Researcher: The target is a bacterial GRAM domain-containing protein: MESNRLKESTATIQNGVARADGKLCVTESHIHFEPYNKEFGLGPYELERKTVSKVEKCWGKGGGILPITSEAIKITLIDGTEYQFILANPEEWISLLGK

The starting antibody Fv, with heavy (H:) and light (L:) chains each numbered sequentially, is: VH: QVQLVQSGAEVKKPGASVKVSCKAFGYNFTNFLIHWVRQAPGQGLEWVGWIAPKVGITNYAQKFQGRVTMTRDTSISTAYMELSRLRSDDTAVYYCARFKLSHNSFYDSWGQGTMVTVSS VL: DIQMTQSPSSVSASVGDRVTIACQASQYIYINLNWYQQRPGKAPQLLIYKASNLKSGVPSRFSGSGSGTDFTLTINSLQPEDFATYYCQQHNLLPYTFGGGTKLEIK

A model of the two together, with the target as the first chain:
């Protein structure tokens, strides 16, 4: 369902050393990440917005260890599940997704 | 091995309260939601609510709002469901079930169930 | 809340038959649909997640299909141990609601 997109942008999900480029989209009810290449096993992900506990800036990392950008966000769910995205304008995403 | 062990069966009179426990084994209790689901005799599954043990946040089905309280004690990896002002149509088996918020979200482990019988 | 409608409410079939069970959501849920089996006196157990993925250890005679609002569970070559009640459950939006169940009776 595509009619309620509030914001979308290219993004890179990171999980340790694993990374995948894709599109991050937010609707009234969900945050959706669609990887361009599903072979990496990093998505697609569909996160229910009311289960989001916290959204904050984090480091984008090279090789899973080397900070290379501060343009990234970490989304934490109410059960402690975390997702990290390298993306432009993290403050805009934090404001939109923040509580 | 993941296991959820519930407290024993309860017989209650209308107007009373019941508190069911659900003790978790074999995993990090605070990393999963605990949902409560009930089943009246011969009926389907009905969601009662959930608790997020890490933060203590709860969510209840509308029909139980004001009568149900879900709590947890993380030091003993135990969740609780208390239902007050019991009526005969609260007679059911009450299950706790573990749930992870991920792309493969499902109830992956269930307690054995606790029969609560409400009769005069 | 998302209402889940299951049909039929019960079905009688013989060992070896093919059985299909339908589940319809009151709004679009993509593929966020699970199927559970409940044997008498036991807690439910997961069979299928994300509409079509078999949980490890589930016999291949079980399959699921569908997306959006219309979903199907199929049991090919019914076995005696498949006597149980089957429930669909959506996990698209809280509260994660169940269908009314389908009781499968073996003739």

Modeller: All structures and effects here are computed rather than measured, with each outcome drawn from a comparison of predicted interfaces.

Researcher: What does H:K54R in CDR-H2 do?

Modeller: Computed binding goes up, and this mutant becomes the working design. Lysine rests against target G80, while arginine reaches D79 as well, although H:L33 loses its own contact with D79. The broader positive group may suit this acidic loop.

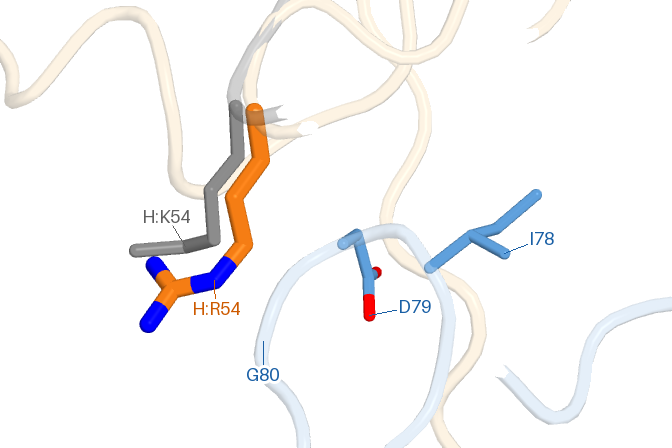
H:K54R beside target I78, D79 and G80, with the old side chain gray, the new one orange and target residues blue. The close-ups each come from a single predicted structure, whose polar contacts are dashed; the text follows the consensus of the predictions, so the two can differ.

Researcher: And L:Y30R in CDR-L1?

Modeller: Computed binding stays about level, so tyrosine remains. It only grazes target E46, whereas arginine packs against that glutamate and forms a salt bridge. The cost of stripping water from both charges may cancel the gain.

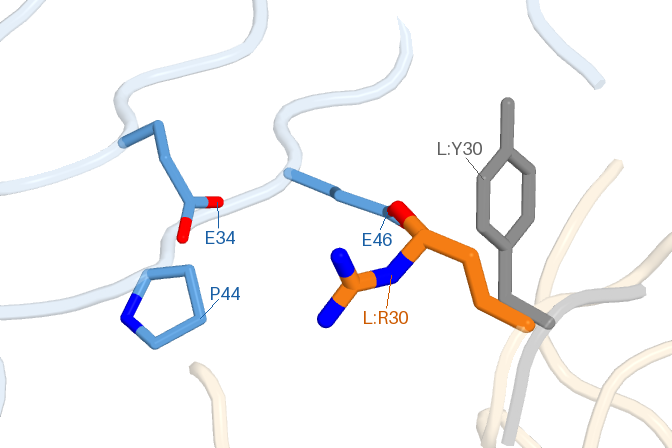
L:Y30R with target E34, P44 and E46.

Researcher: What about L:L94A in CDR-L3?

Modeller: That swap is computed to be strongly favorable and joins the working design. Alanine gives up leucine's packing against target E48 and K50 but keeps the backbone hydrogen bond to E48. Meanwhile, L:Y96 gains packing against E48, and L:Y30 against target H32. Removing bulk may let the light chain settle more snugly.

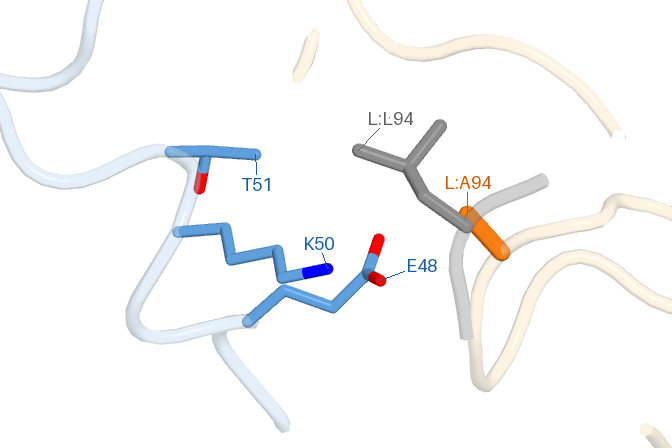
L:L94A with target E48, K50 and T51.

Researcher: How does H:V55L in CDR-H2 fare together with L:Y96L in CDR-L3?

Modeller: Computed binding goes down sharply, and neither is kept. In the working design, H:V55 touches target I78, and L:Y96 both packs against and hydrogen-bonds to target E48. Leucine lacks the hydroxyl for that bond, but the mutant has no reliable predicted placement, and either swap could be responsible.

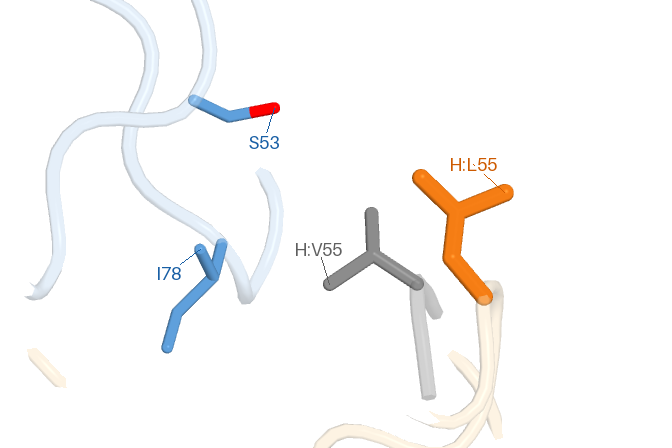
H:V55L overlaid on the earlier design's pose, with target S53 and I78.

Researcher: What happens with H:A52K in CDR-H2?

Modeller: It is expected to hurt badly, so alanine stays. Its methyl group sits against target I78, and with lysine the complex cannot be modelled confidently. A long, charged chain probably fits poorly so close to that hydrophobic residue.

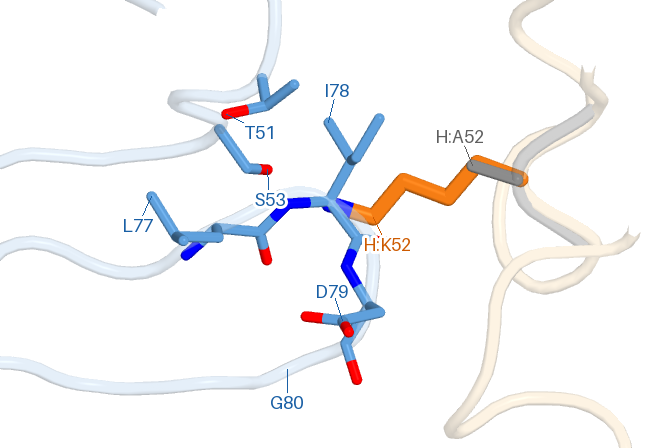
H:A52K overlaid on the earlier design's pose, with target T51, S53 and L77 through G80.

Researcher: And H:K100H in CDR-H3 with L:A94K in CDR-L3?

Modeller: The pair is computed to be highly unfavorable and is dropped. H:K100 makes a salt bridge with target D79 and hydrogen-bonds to its backbone and to T81, while L:A94 bonds through its backbone to target E48. The mutant's arrangement is uncertain. Shorter, mostly neutral histidine may break the first network, and lysine may crowd the second, but their effects cannot be separated.

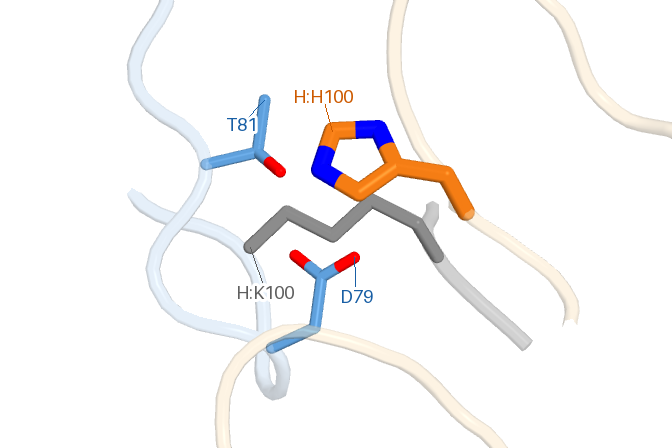
H:K100H with target D79 and T81.

Researcher: What does H:H103F in CDR-H3 change?

Modeller: It makes little difference to computed binding, and histidine stays. Histidine leans on target Y45, while phenylalanine only brushes Y45 and Y83. That packing therefore seems to contribute little.

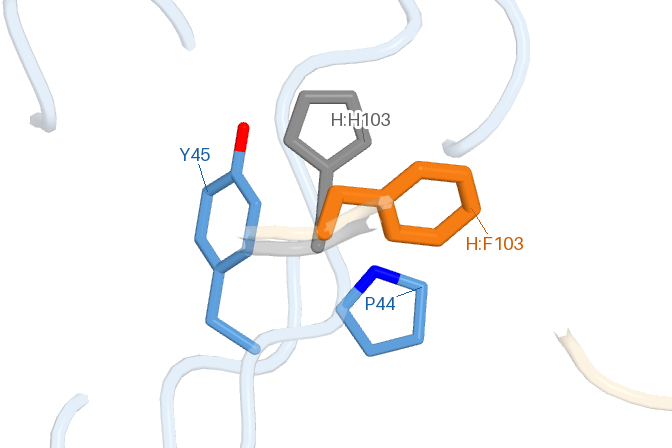
H:H103F with target P44 and Y45.

Researcher: How about L:Y96H in CDR-L3?

Modeller: Computed binding goes down, so the working design keeps tyrosine. Its hydrogen bond and packing with target E48 give way to a glancing contact. Histidine can also donate a hydrogen bond, but it probably lacks the reach here.

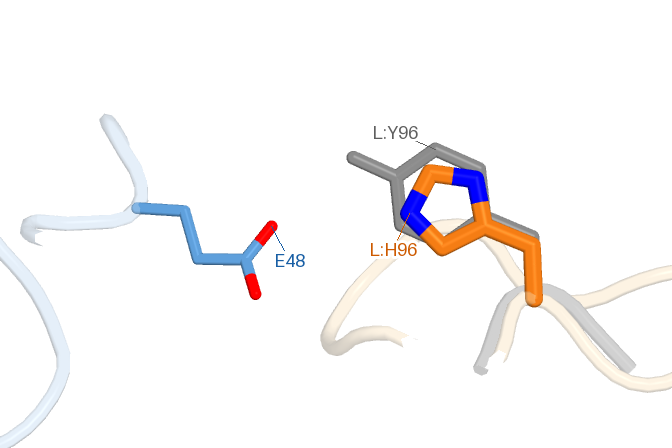
L:Y96H with target E48.

Researcher: And L:Y30N with L:Y96N, in CDR-L1 and CDR-L3?

Modeller: Together they are expected to hurt severely, and both tyrosines stay. L:Y30 lies against target H32 and E46, and L:Y96 engages target E48. The mutant yields no trustworthy pose. Small amides probably cannot fill the space of these rings, though each swap's share of the loss is unknown.

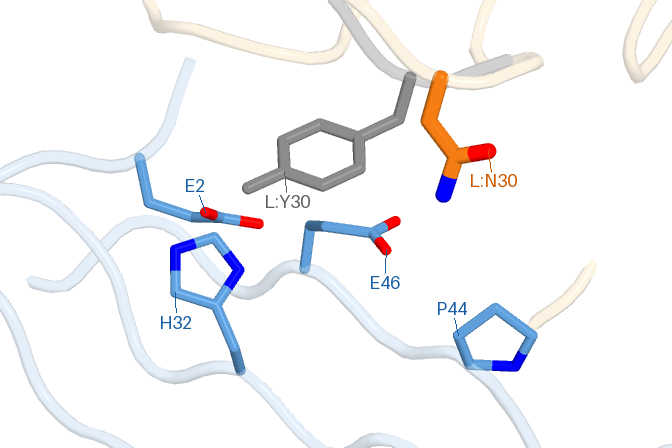
L:Y30N overlaid on the earlier design's pose, with target E2, H32, P44 and E46.

Researcher: What comes of H:W50Y with H:I57E, both in CDR-H2?

Modeller: The pair is computed to be favorable, and both enter the working design. Tyrosine keeps tryptophan's contact with target I78, and glutamate packs against I78 where isoleucine hardly reaches it. H:L33 also regains its contact with target D79. The fit around this loop may improve, but neither swap can be credited alone.

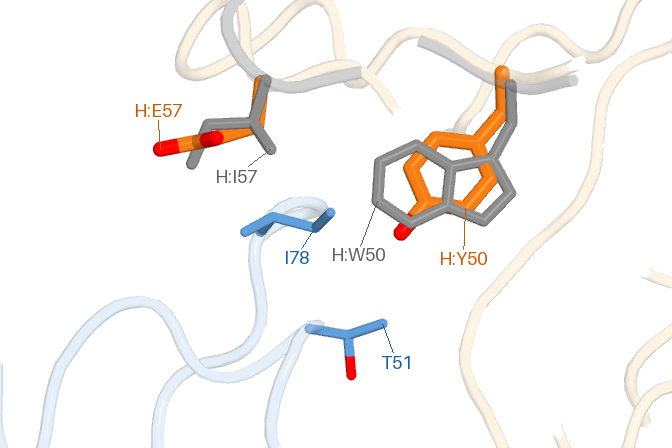
H:W50Y and H:I57E with target T51 and I78.

Researcher: What if that glutamate changes, as H:E57F?

Modeller: The swap is computed to be roughly neutral, so glutamate stays. Both side chains rest against target I78, which suggests that a negative charge is not essential at this position.

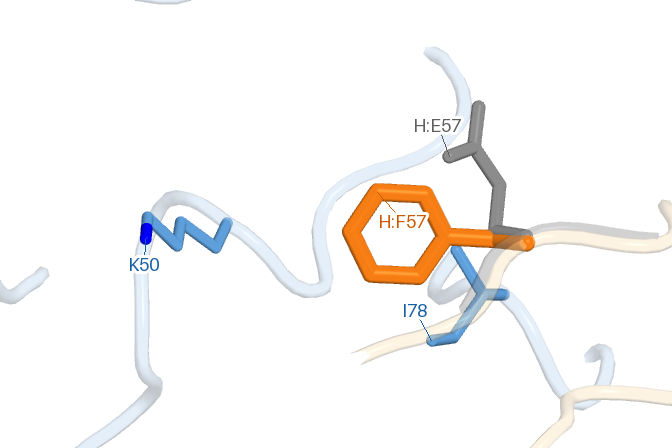
H:E57F with target K50 and I78.

Researcher: How do H:L33K in CDR-H1 and H:L101H in CDR-H3 do together?

Modeller: Computed binding goes far down, and both leucines are retained. H:L33 covers target I78 and D79. H:L101 nestles against target T51, L77, I78 and D79, with backbone hydrogen bonds to D79 and T81. The mutant cannot be placed with confidence. Polar replacements plausibly disrupt the hydrophobic packing, though either could dominate the loss.

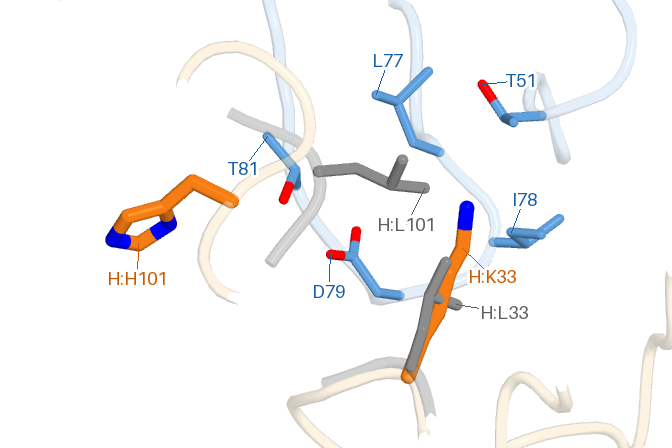
H:L101H and H:L33K overlaid on the earlier design's pose, with target T51, L77, I78, D79 and T81.

Researcher: And H:K100E in CDR-H3?

Modeller: It is expected to hurt, so lysine stays. Glutamate holds no stable contact with the target, losing lysine's salt bridge to D79 and its hydrogen bonds to D79 and T81. The neighboring H:L101 also loses its backbone bond to D79. Repulsion between the acidic side chains is a likely cause.

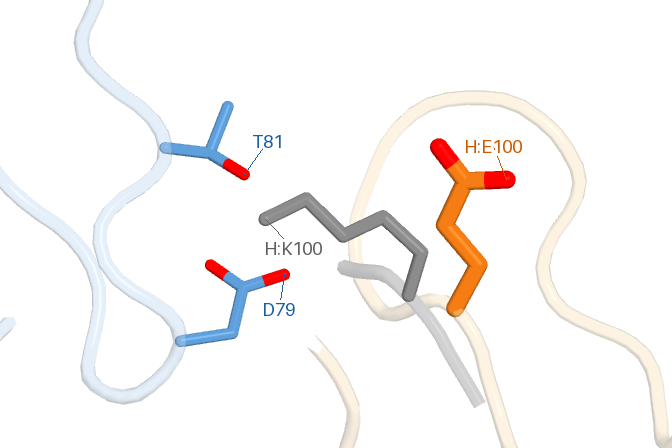
H:K100E with target D79 and T81.

Researcher: What about H:N31S in CDR-H1?

Modeller: Computed binding hardly moves, and the swap is left out. Asparagine and serine both merely skim target D79, so there seems little to gain or lose between them.

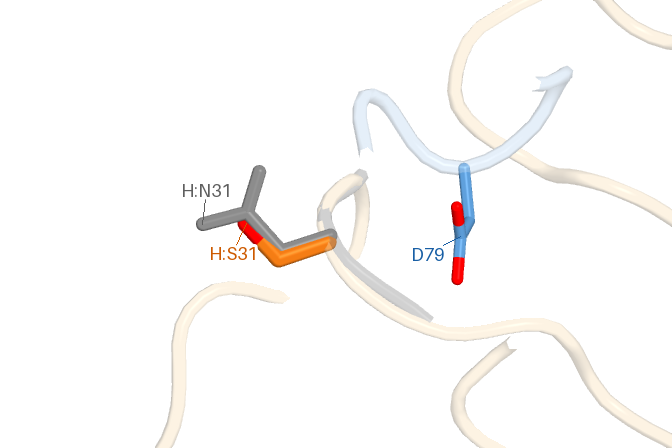
H:N31S with target D79.

Researcher: How does L:N32K in CDR-L1 fare?

Modeller: It is expected neither to help nor to hurt much, so asparagine remains. Lysine turns a faint contact with target E46 into packing and a hydrogen bond to its backbone, and L:N92 gains a hydrogen bond to target H30. These added contacts do not explain the flat result.

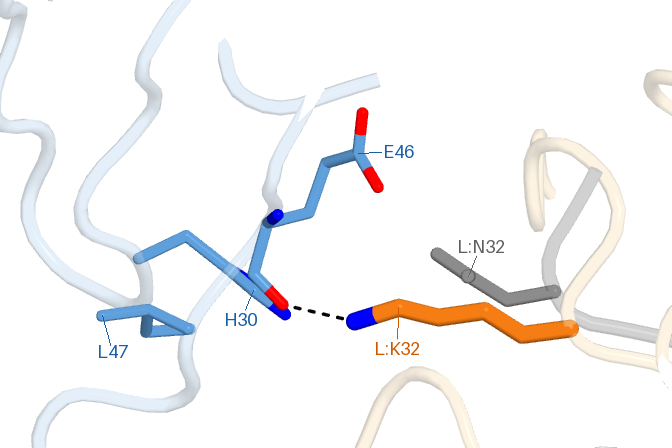
L:N32K with target H30, E46 and L47.

Researcher: And H:Y50L in CDR-H2 combined with H:S102F in CDR-H3?

Modeller: This mutant is computed to be very unfavorable and is set aside. H:Y50 presses against target I78, while H:S102 just reaches target Y83. The new contacts cannot be predicted reliably. Losing a ring at the first site or forcing one into the second could each account for the drop.

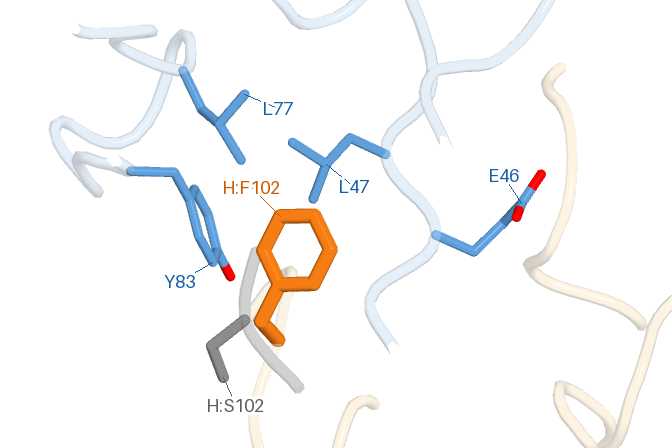
H:S102F with target E46, L47, L77 and Y83.

Researcher: What does H:H103W in CDR-H3 do?

Modeller: Computed binding is about the same, and histidine is kept. Tryptophan lies against target Y45 as histidine does, and a salt bridge appears between H:E57 and target K99. Taken with the phenylalanine mutant, this suggests a position that tolerates different rings.

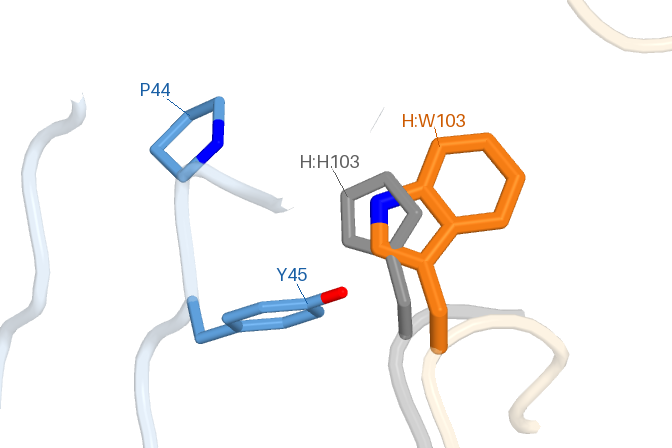
H:H103W with target P44 and Y45.

Researcher: How about H:A52L in CDR-H2 with L:Y28D in CDR-L1?

Modeller: Computed binding goes down steeply, so neither is adopted. H:A52 touches target I78 and L:Y28 touches target M1, but the mutant has no dependable pose. Crowding by leucine would agree with the H:A52K result, although losing the tyrosine may also matter.

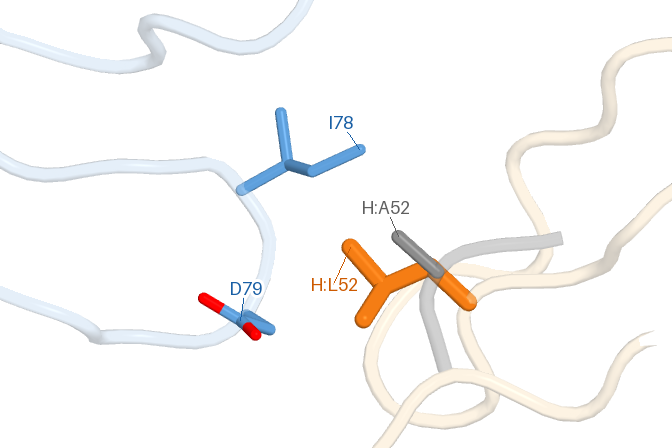
H:A52L with target I78 and D79.

Researcher: Which design ranks best overall?

Modeller: It is the working design carrying H:W50Y, H:K54R, H:I57E and L:L94A. Its computed binding is far above that of the start, and its interface is predicted with confidence. Its sequence is: VH: QVQLVQSGAEVKKPGASVKVSCKAFGYNFTNFLIHWVRQAPGQGLEWVGYIAPRVGETNYAQKFQGRVTMTRDTSISTAYMELSRLRSDDTAVYYCARFKLSHNSFYDSWGQGTMVTVSS VL: DIQMTQSPSSVSASVGDRVTIACQASQYIYINLNWYQQRPGKAPQLLIYKASNLKSGVPSRFSGSGSGTDFTLTINSLQPEDFATYYCQQHNLAPYTFGGGTKLEIK

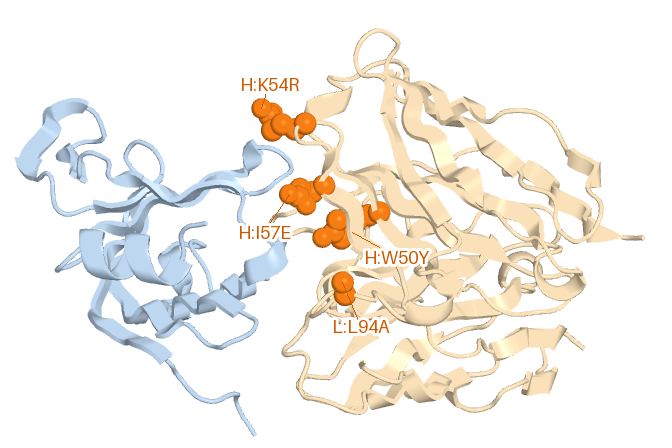
The whole final complex, with the target pale blue, the binder pale orange and side chains that differ from the start as orange spheres.

Researcher: What does this target want from a binder?

Modeller: The predictions favor a heavy chain that surrounds target I78 with close packing and meets D79 with positive charge. That means leucines at H:33 and H:101, a small alanine at H:52, lysine at H:100 and arginine at H:54. Tyrosine at H:50 is favored jointly with glutamate at H:57, where phenylalanine does about as well.

On the light chain, they favor tyrosine at L:96 to reach target E48, and a small residue at L:94 whose backbone bonds to the same glutamate. Added polar contacts to target E46 and different rings at H:103 bring no clear predicted gain.

The predictions argue against a long side chain at H:52, bulk at L:94, an acid at H:100 and shorter replacements for L:Y96. Polar substitutes for H:L33 and H:L101 also look risky, though that evidence comes only from changing both together.